Mutating a minibinder against a Fervidicoccus ParB/Sulfiredoxin domain

The surface covered by this binder, on a ParB/Sulfiredoxin domain-containing protein from Fervidicoccus, consisted of a helix bearing both hydrophobic and charged side chains, together with nearby loops and a short histidine-bearing helix. All structures and changes in binding were computed, and none was confirmed by measurement.

Target sequence: MIPADKLINRTALAKREELLPHEKTDELTVEIVAKMMLKERVVRVPVLVEYKYGVILDGHHRVEALKRFGIELVPVYIVDYNPEDIAVFSRRKDLVVSKDEVIRRATAKDLFPHKSTRHVLRGGGIPCSIIYLEEHNEGKAPLPLVSFRKRAS

Starting sequence of the 85-residue binder: MTKAQKVLVGFFKVPEKNYSEKELVAELKSEAEKVMPSVDEESMKDILIDSAHELKKNTDNKKMMDTILDGVAQVLIDLNVYNLG

The binder laid helices 3 and 4 against the target stretch from L28 to E40, while its C-terminal loop reached target R44, D58 and H60 to R62. Each variant was compared with the parent sequence, meaning the best design up to that point.

The first variant combined L69Y and L76V in helix 4 with L84Y in the C-terminal loop, and was predicted to bind far more loosely than the parent sequence. Positions 69 and 76 kept their partners, but Y84 left target V33 and H61 for D58, H119, V120, G125 and I126. The binder shifted, and its N83 lost hydrogen bonds to target D58 and R62. Tyrosine may not have fitted the leucine's site, though no single mutation could be blamed.

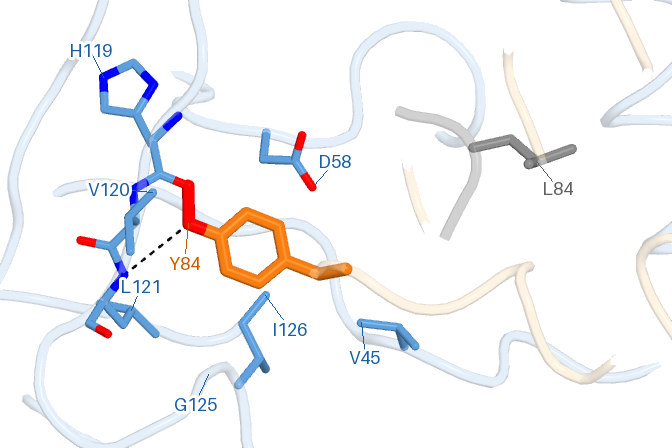
L84Y, with the old binder laid onto the new pose, showing the old side chain in gray, the new one in orange and target residues including D58, H119 and I126 in blue. Dashes in these pictures mark polar contacts in a single prediction; the text counts only contacts that most of the models share.

When the binder took on L69F alone, its predicted engagement with the target was impaired. Leucine had nestled among target L28, E31, I32 and K35, whereas phenylalanine missed I32. Binder E21 also lost its salt bridge to target K39. A rigid ring probably suited this spot less well than an aliphatic chain.

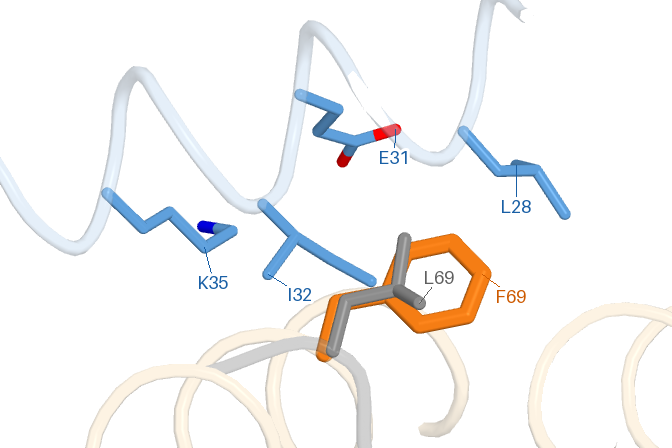
L69F beside target L28, E31, I32 and K35.

Incorporating D70S in helix 4 boosted predicted affinity, and this variant became the parent sequence. The aspartate had rested against target K35 and formed a salt bridge with K39; serine simply hydrogen-bonded to K39. A small neutral side chain may have satisfied the lysine at a lower cost in shed water than a carboxylate.

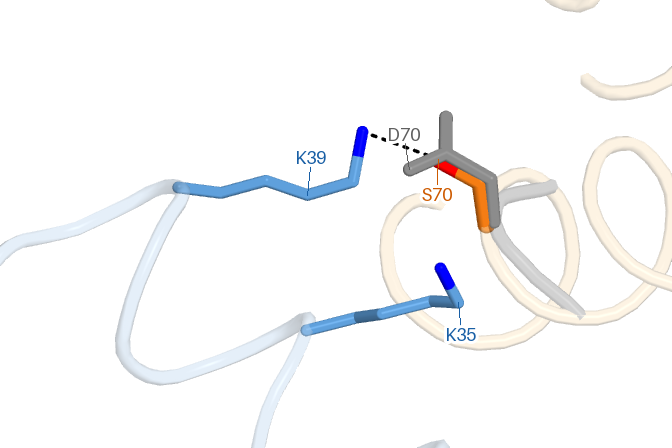
D70S with target K35 and K39.

Next came A26K in helix 2 with A52L in helix 3, giving a binder modelled as tighter than its parent, and both were carried forward. Position 26 had no lasting contact with the target before or after. Alanine 52 had grazed target L28, and leucine brushed I32 as well, while binder L84 gained packing on I32. Fuller coverage of that hydrophobic residue was a plausible cause, but the two mutations were not tested apart.

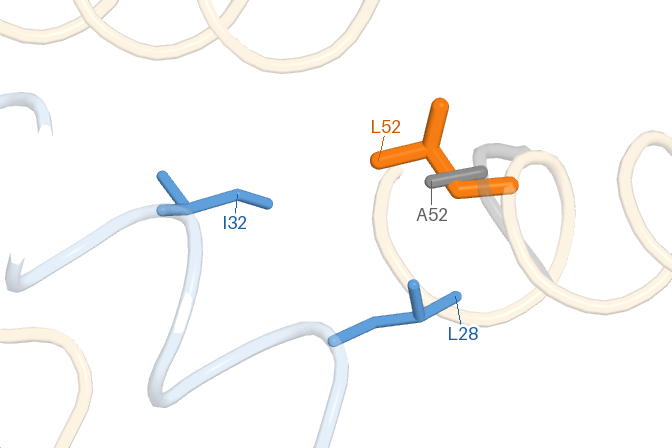
A52L near target L28 and I32.

With L69I and L76Q in helix 4, the binder's engagement was expected to weaken. Isoleucine kept target L28, E31 and I32 but lost K35, and binder N83 let go of target D58 and R62. Glutamine still lay against target M36, although a polar amide is generally a poorer partner than leucine for methionine. Either mutation could have contributed.

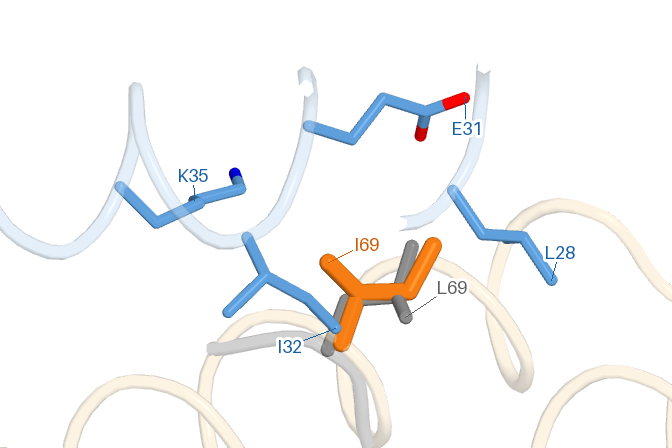
L69I among target L28, E31, I32 and K35.

Introducing D66Y in helix 4 left predicted affinity about the same, so the parent sequence stayed. A salt bridge to target K35 gave way to packing against the same residue. Lysine offers both a charged tip and a hydrocarbon stem, and either seemed to serve here.

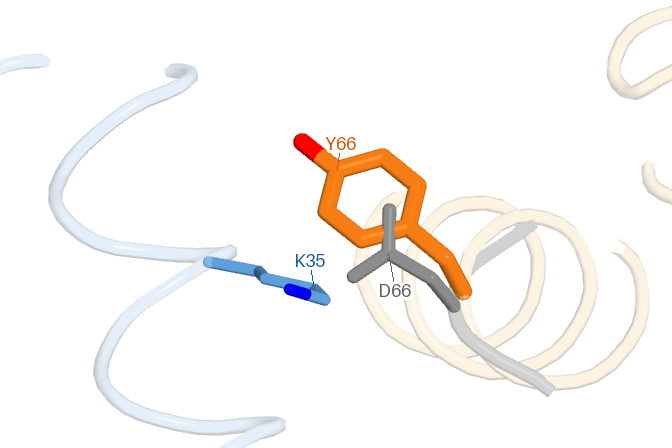
D66Y next to target K35.

The variant carrying Y82K in the C-terminal loop was computed to bind about as tightly as its parent, and was not kept. In this parent the tyrosine packed only on target R44, and lysine merely skimmed R44, V45 and C128. Binder G85 exchanged a backbone hydrogen bond to target H61 for bonds to R62, which may have offset the loss.

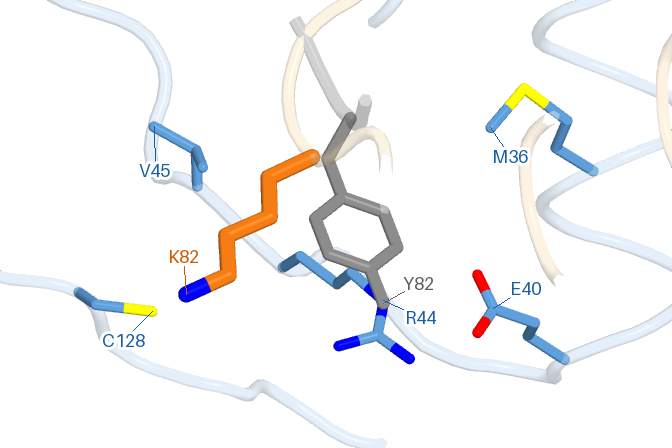
Y82K with target M36, E40, R44, V45 and C128.

When the binder acquired E21D in helix 2, L69F in helix 4 and N83H in the terminal loop, its modelled engagement was severely impaired. The shorter D21 hardly reached target K39 and lost the salt bridge. H83 bonded to target D58 but no longer to R62, and binder L84 came away from target T29 and I32. F69 retained the leucine's partners this time. Several small losses may have added up.

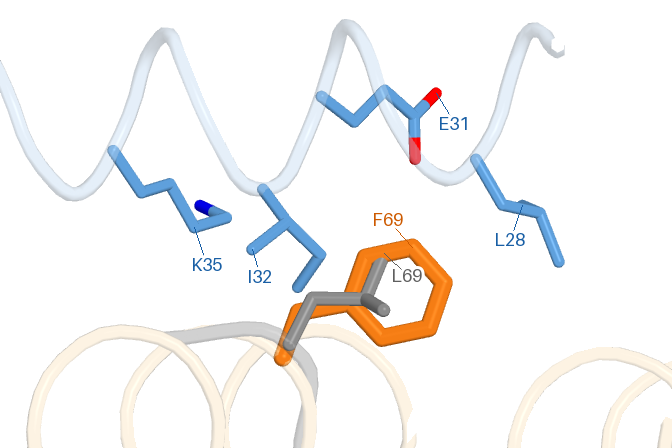
L69F surrounded by target L28, E31, I32 and K35.

Substituting I77M in helix 4 did not appreciably alter predicted affinity, and isoleucine was retained. Methionine lay against the same target residues, M36, K39 and E40, suggesting that either hydrophobic shape could cover this end of the target helix.

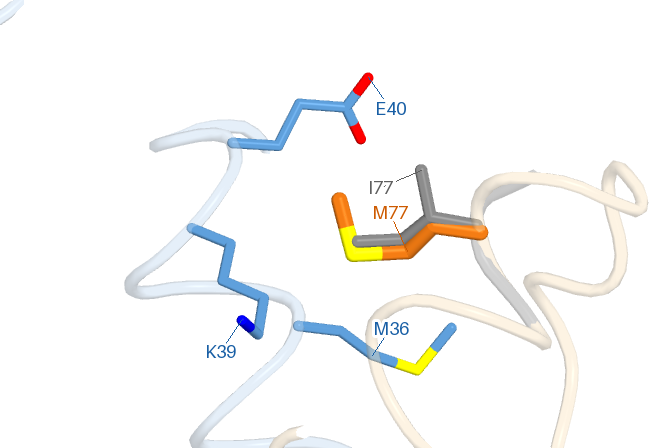
I77M against target M36, K39 and E40.

The next variant joined L8A in helix 1, S38G in a loop and E41S in helix 3; it was predicted to be a tighter binder and became the parent sequence. None of these positions touched the target steadily, before or after. Elsewhere, binder I49 and L52 gained packing on target I32, and binder Y82 on target M36, while binder D46 lost its salt bridges to target R91 and K115. The mutations may have acted indirectly, by changing how the helices settled, and their separate effects were unknown.

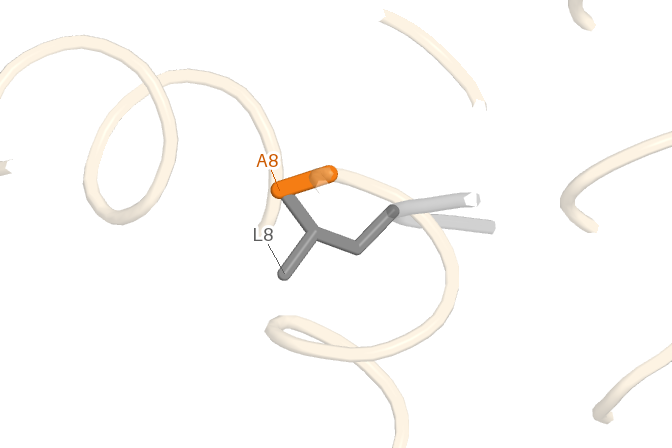
L8A, with the old binder laid onto the new pose and no target residue near enough to be drawn.

Once the binder took on K56W in helix 3, its predicted engagement fell sharply. Tryptophan packed on target L28 just as lysine had, and binder I49 lost contact with target I32. The bulky ring may have nudged the helix away, but the contacts did not explain so large a drop.

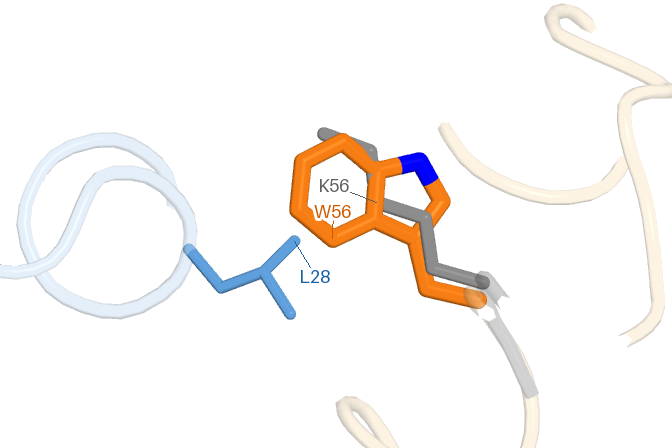
K56W beside target L28.

Incorporating M65T in helix 4 with Y82E in the terminal loop greatly reduced computed affinity. Threonine gave up the methionine's light touch on target L28. Tyrosine had packed on target M36, E40 and R44 and hydrogen-bonded to the latter two, whereas glutamate met only V45. Binder D66 also lost its salt bridge to target K35. An acid may have been unwelcome near target E40, although M65T could have shared the blame.

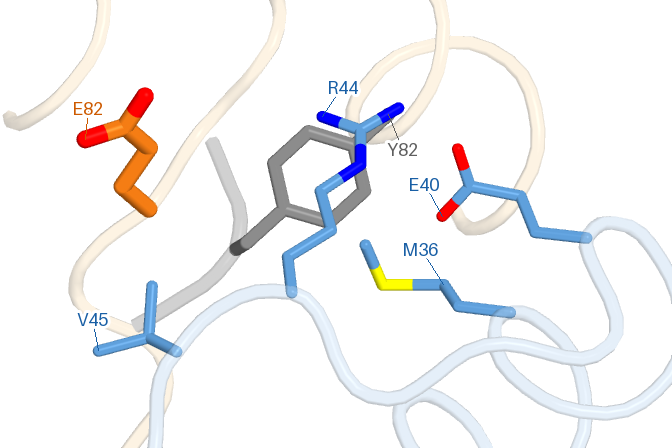
Y82E with target M36, E40, R44 and V45.

L69M was then evaluated, and the resulting binder was predicted to be about as tight as the parent sequence, which was retained. Methionine kept target E31 and K35 but gave up L28 and I32. Losing I32 was therefore unlikely to be the whole explanation for the earlier L69F result; side-chain shape perhaps mattered more.

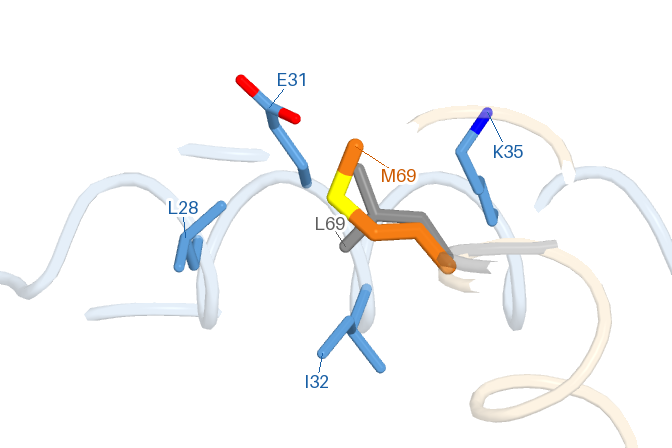
L69M near target L28, E31, I32 and K35.

When the binder carried L84W, its expected engagement was weakened. Leucine had anchored the terminal loop on target T29, I32 and V33, but tryptophan left that patch and only grazed D58 and R62. Neighboring binder N83 lost its hydrogen bond to target D58. As with tyrosine earlier, the ring appeared too large for the leucine's site.

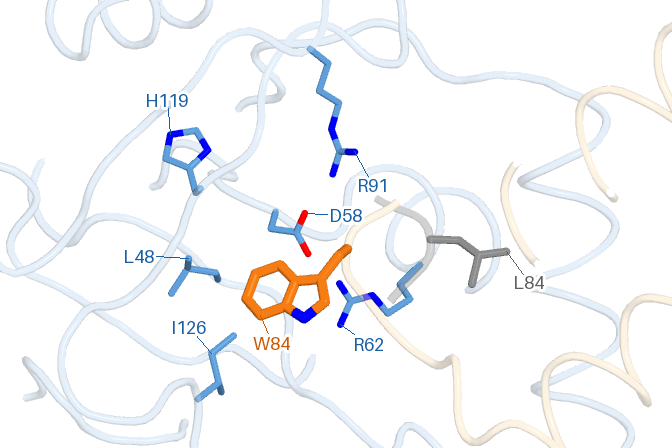
L84W with nearby target residues including D58, R62, R91 and H119.

Introducing A73G in helix 4 made little difference to predicted affinity, and alanine stayed. Its methyl group had packed on target K35, M36 and K39, while glycine made only glancing contact with I32 and M36. That packing apparently contributed little, despite its central location.

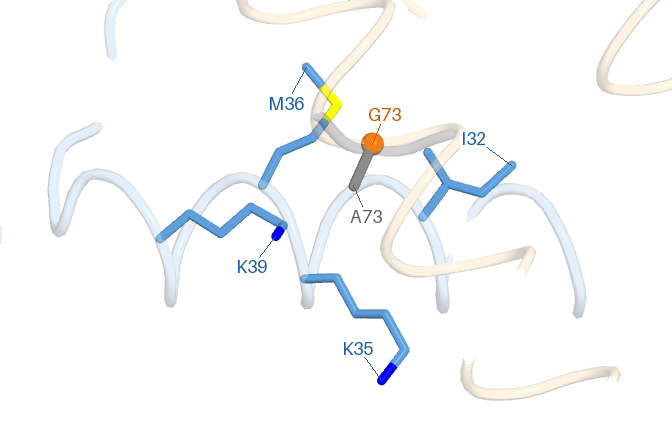
A73G facing target I32, K35, M36 and K39.

A variant pairing Q74D in helix 4 with Y82E was modelled as a far looser binder than its parent. D74 kept the glutamine's packing on target K39 and added a salt bridge. E82 again abandoned target M36, E40 and R44 for V45, and binder L84 lost target T29 and I32. Two large drops with Y82E cast suspicion on the glutamate, though it was never tested alone.

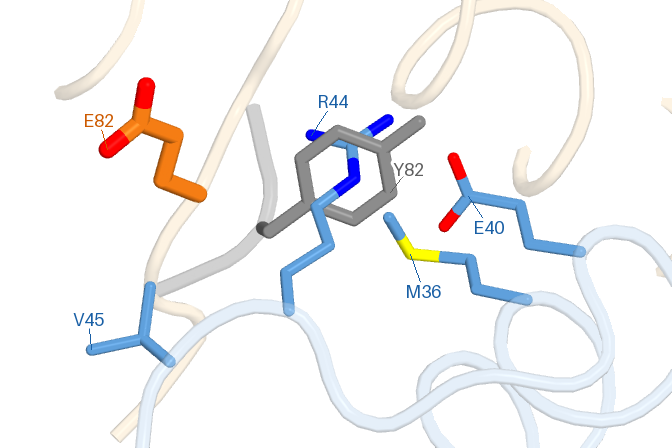
Y82E alongside target M36, E40, R44 and V45.

With L69I on its own, the binder's predicted engagement was preserved, and the parent sequence stood. Isoleucine met target L28, E31, I32 and K35, just as leucine had. This pointed toward L76Q as the cause of the earlier paired loss, with the caveat that the parent had since changed.

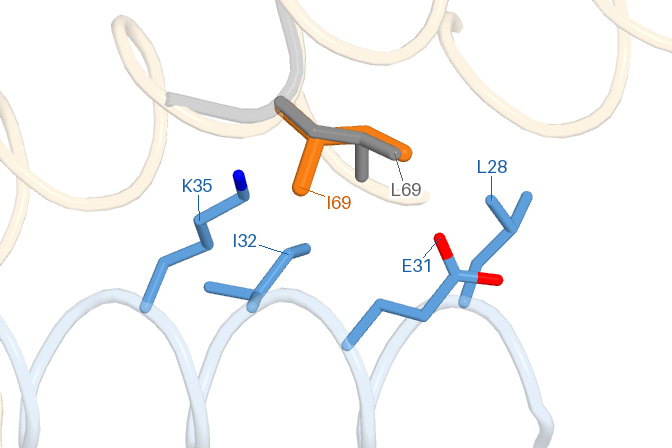
L69I set among target L28, E31, I32 and K35.

The best design overall carried L8A, A26K, S38G, E41S, A52L and D70S. It was predicted to bind far better than the starting design, and its interface was modelled with confidence.

Final sequence: MTKAQKVAVGFFKVPEKNYSEKELVKELKSEAEKVMPGVDSESMKDILIDSLHELKKNTDNKKMMDTILSGVAQVLIDLNVYNLG

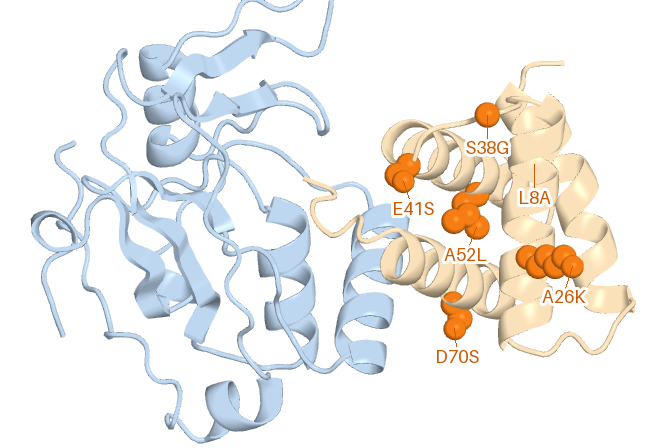
The final complex, with the target in pale blue, the binder in pale orange and side chains that differ from the start as orange spheres.

The predictions favored aliphatic coverage of the target's hydrophobic helix face. Binder I49, L52, L69, V72 and L84 converged on target I32, while binder L76 and I77 covered target M36. Position 69 accepted leucine, isoleucine or methionine, and position 77 isoleucine or methionine. Aromatic replacements at binder positions 56, 69 and 84 were disfavored, as was, less certainly, a polar residue at 76.

Around target K35 and K39, the predictions did not reward charge for its own sake. Serine was preferred to aspartate at binder position 70, tyrosine matched aspartate at 66, and alanine or glycine served at 73. The best design did keep the salt bridge from binder E21 to target K39, and at the other end of the helix the hydrogen bond from binder H53 to target D26.

In the terminal loop, the predictions favored keeping L84 on target T29, I32 and V33, with binder N83 bonded to target D58 and R62 and the backbone of binder G85 to target H61. Binder Y82 bridged target M36, E40 and R44; lysine was tolerated there in an earlier parent, but glutamate appeared only in much poorer variants. Positions away from the interface also deserved attention, since one predicted gain came entirely from residues with no steady contact with the target.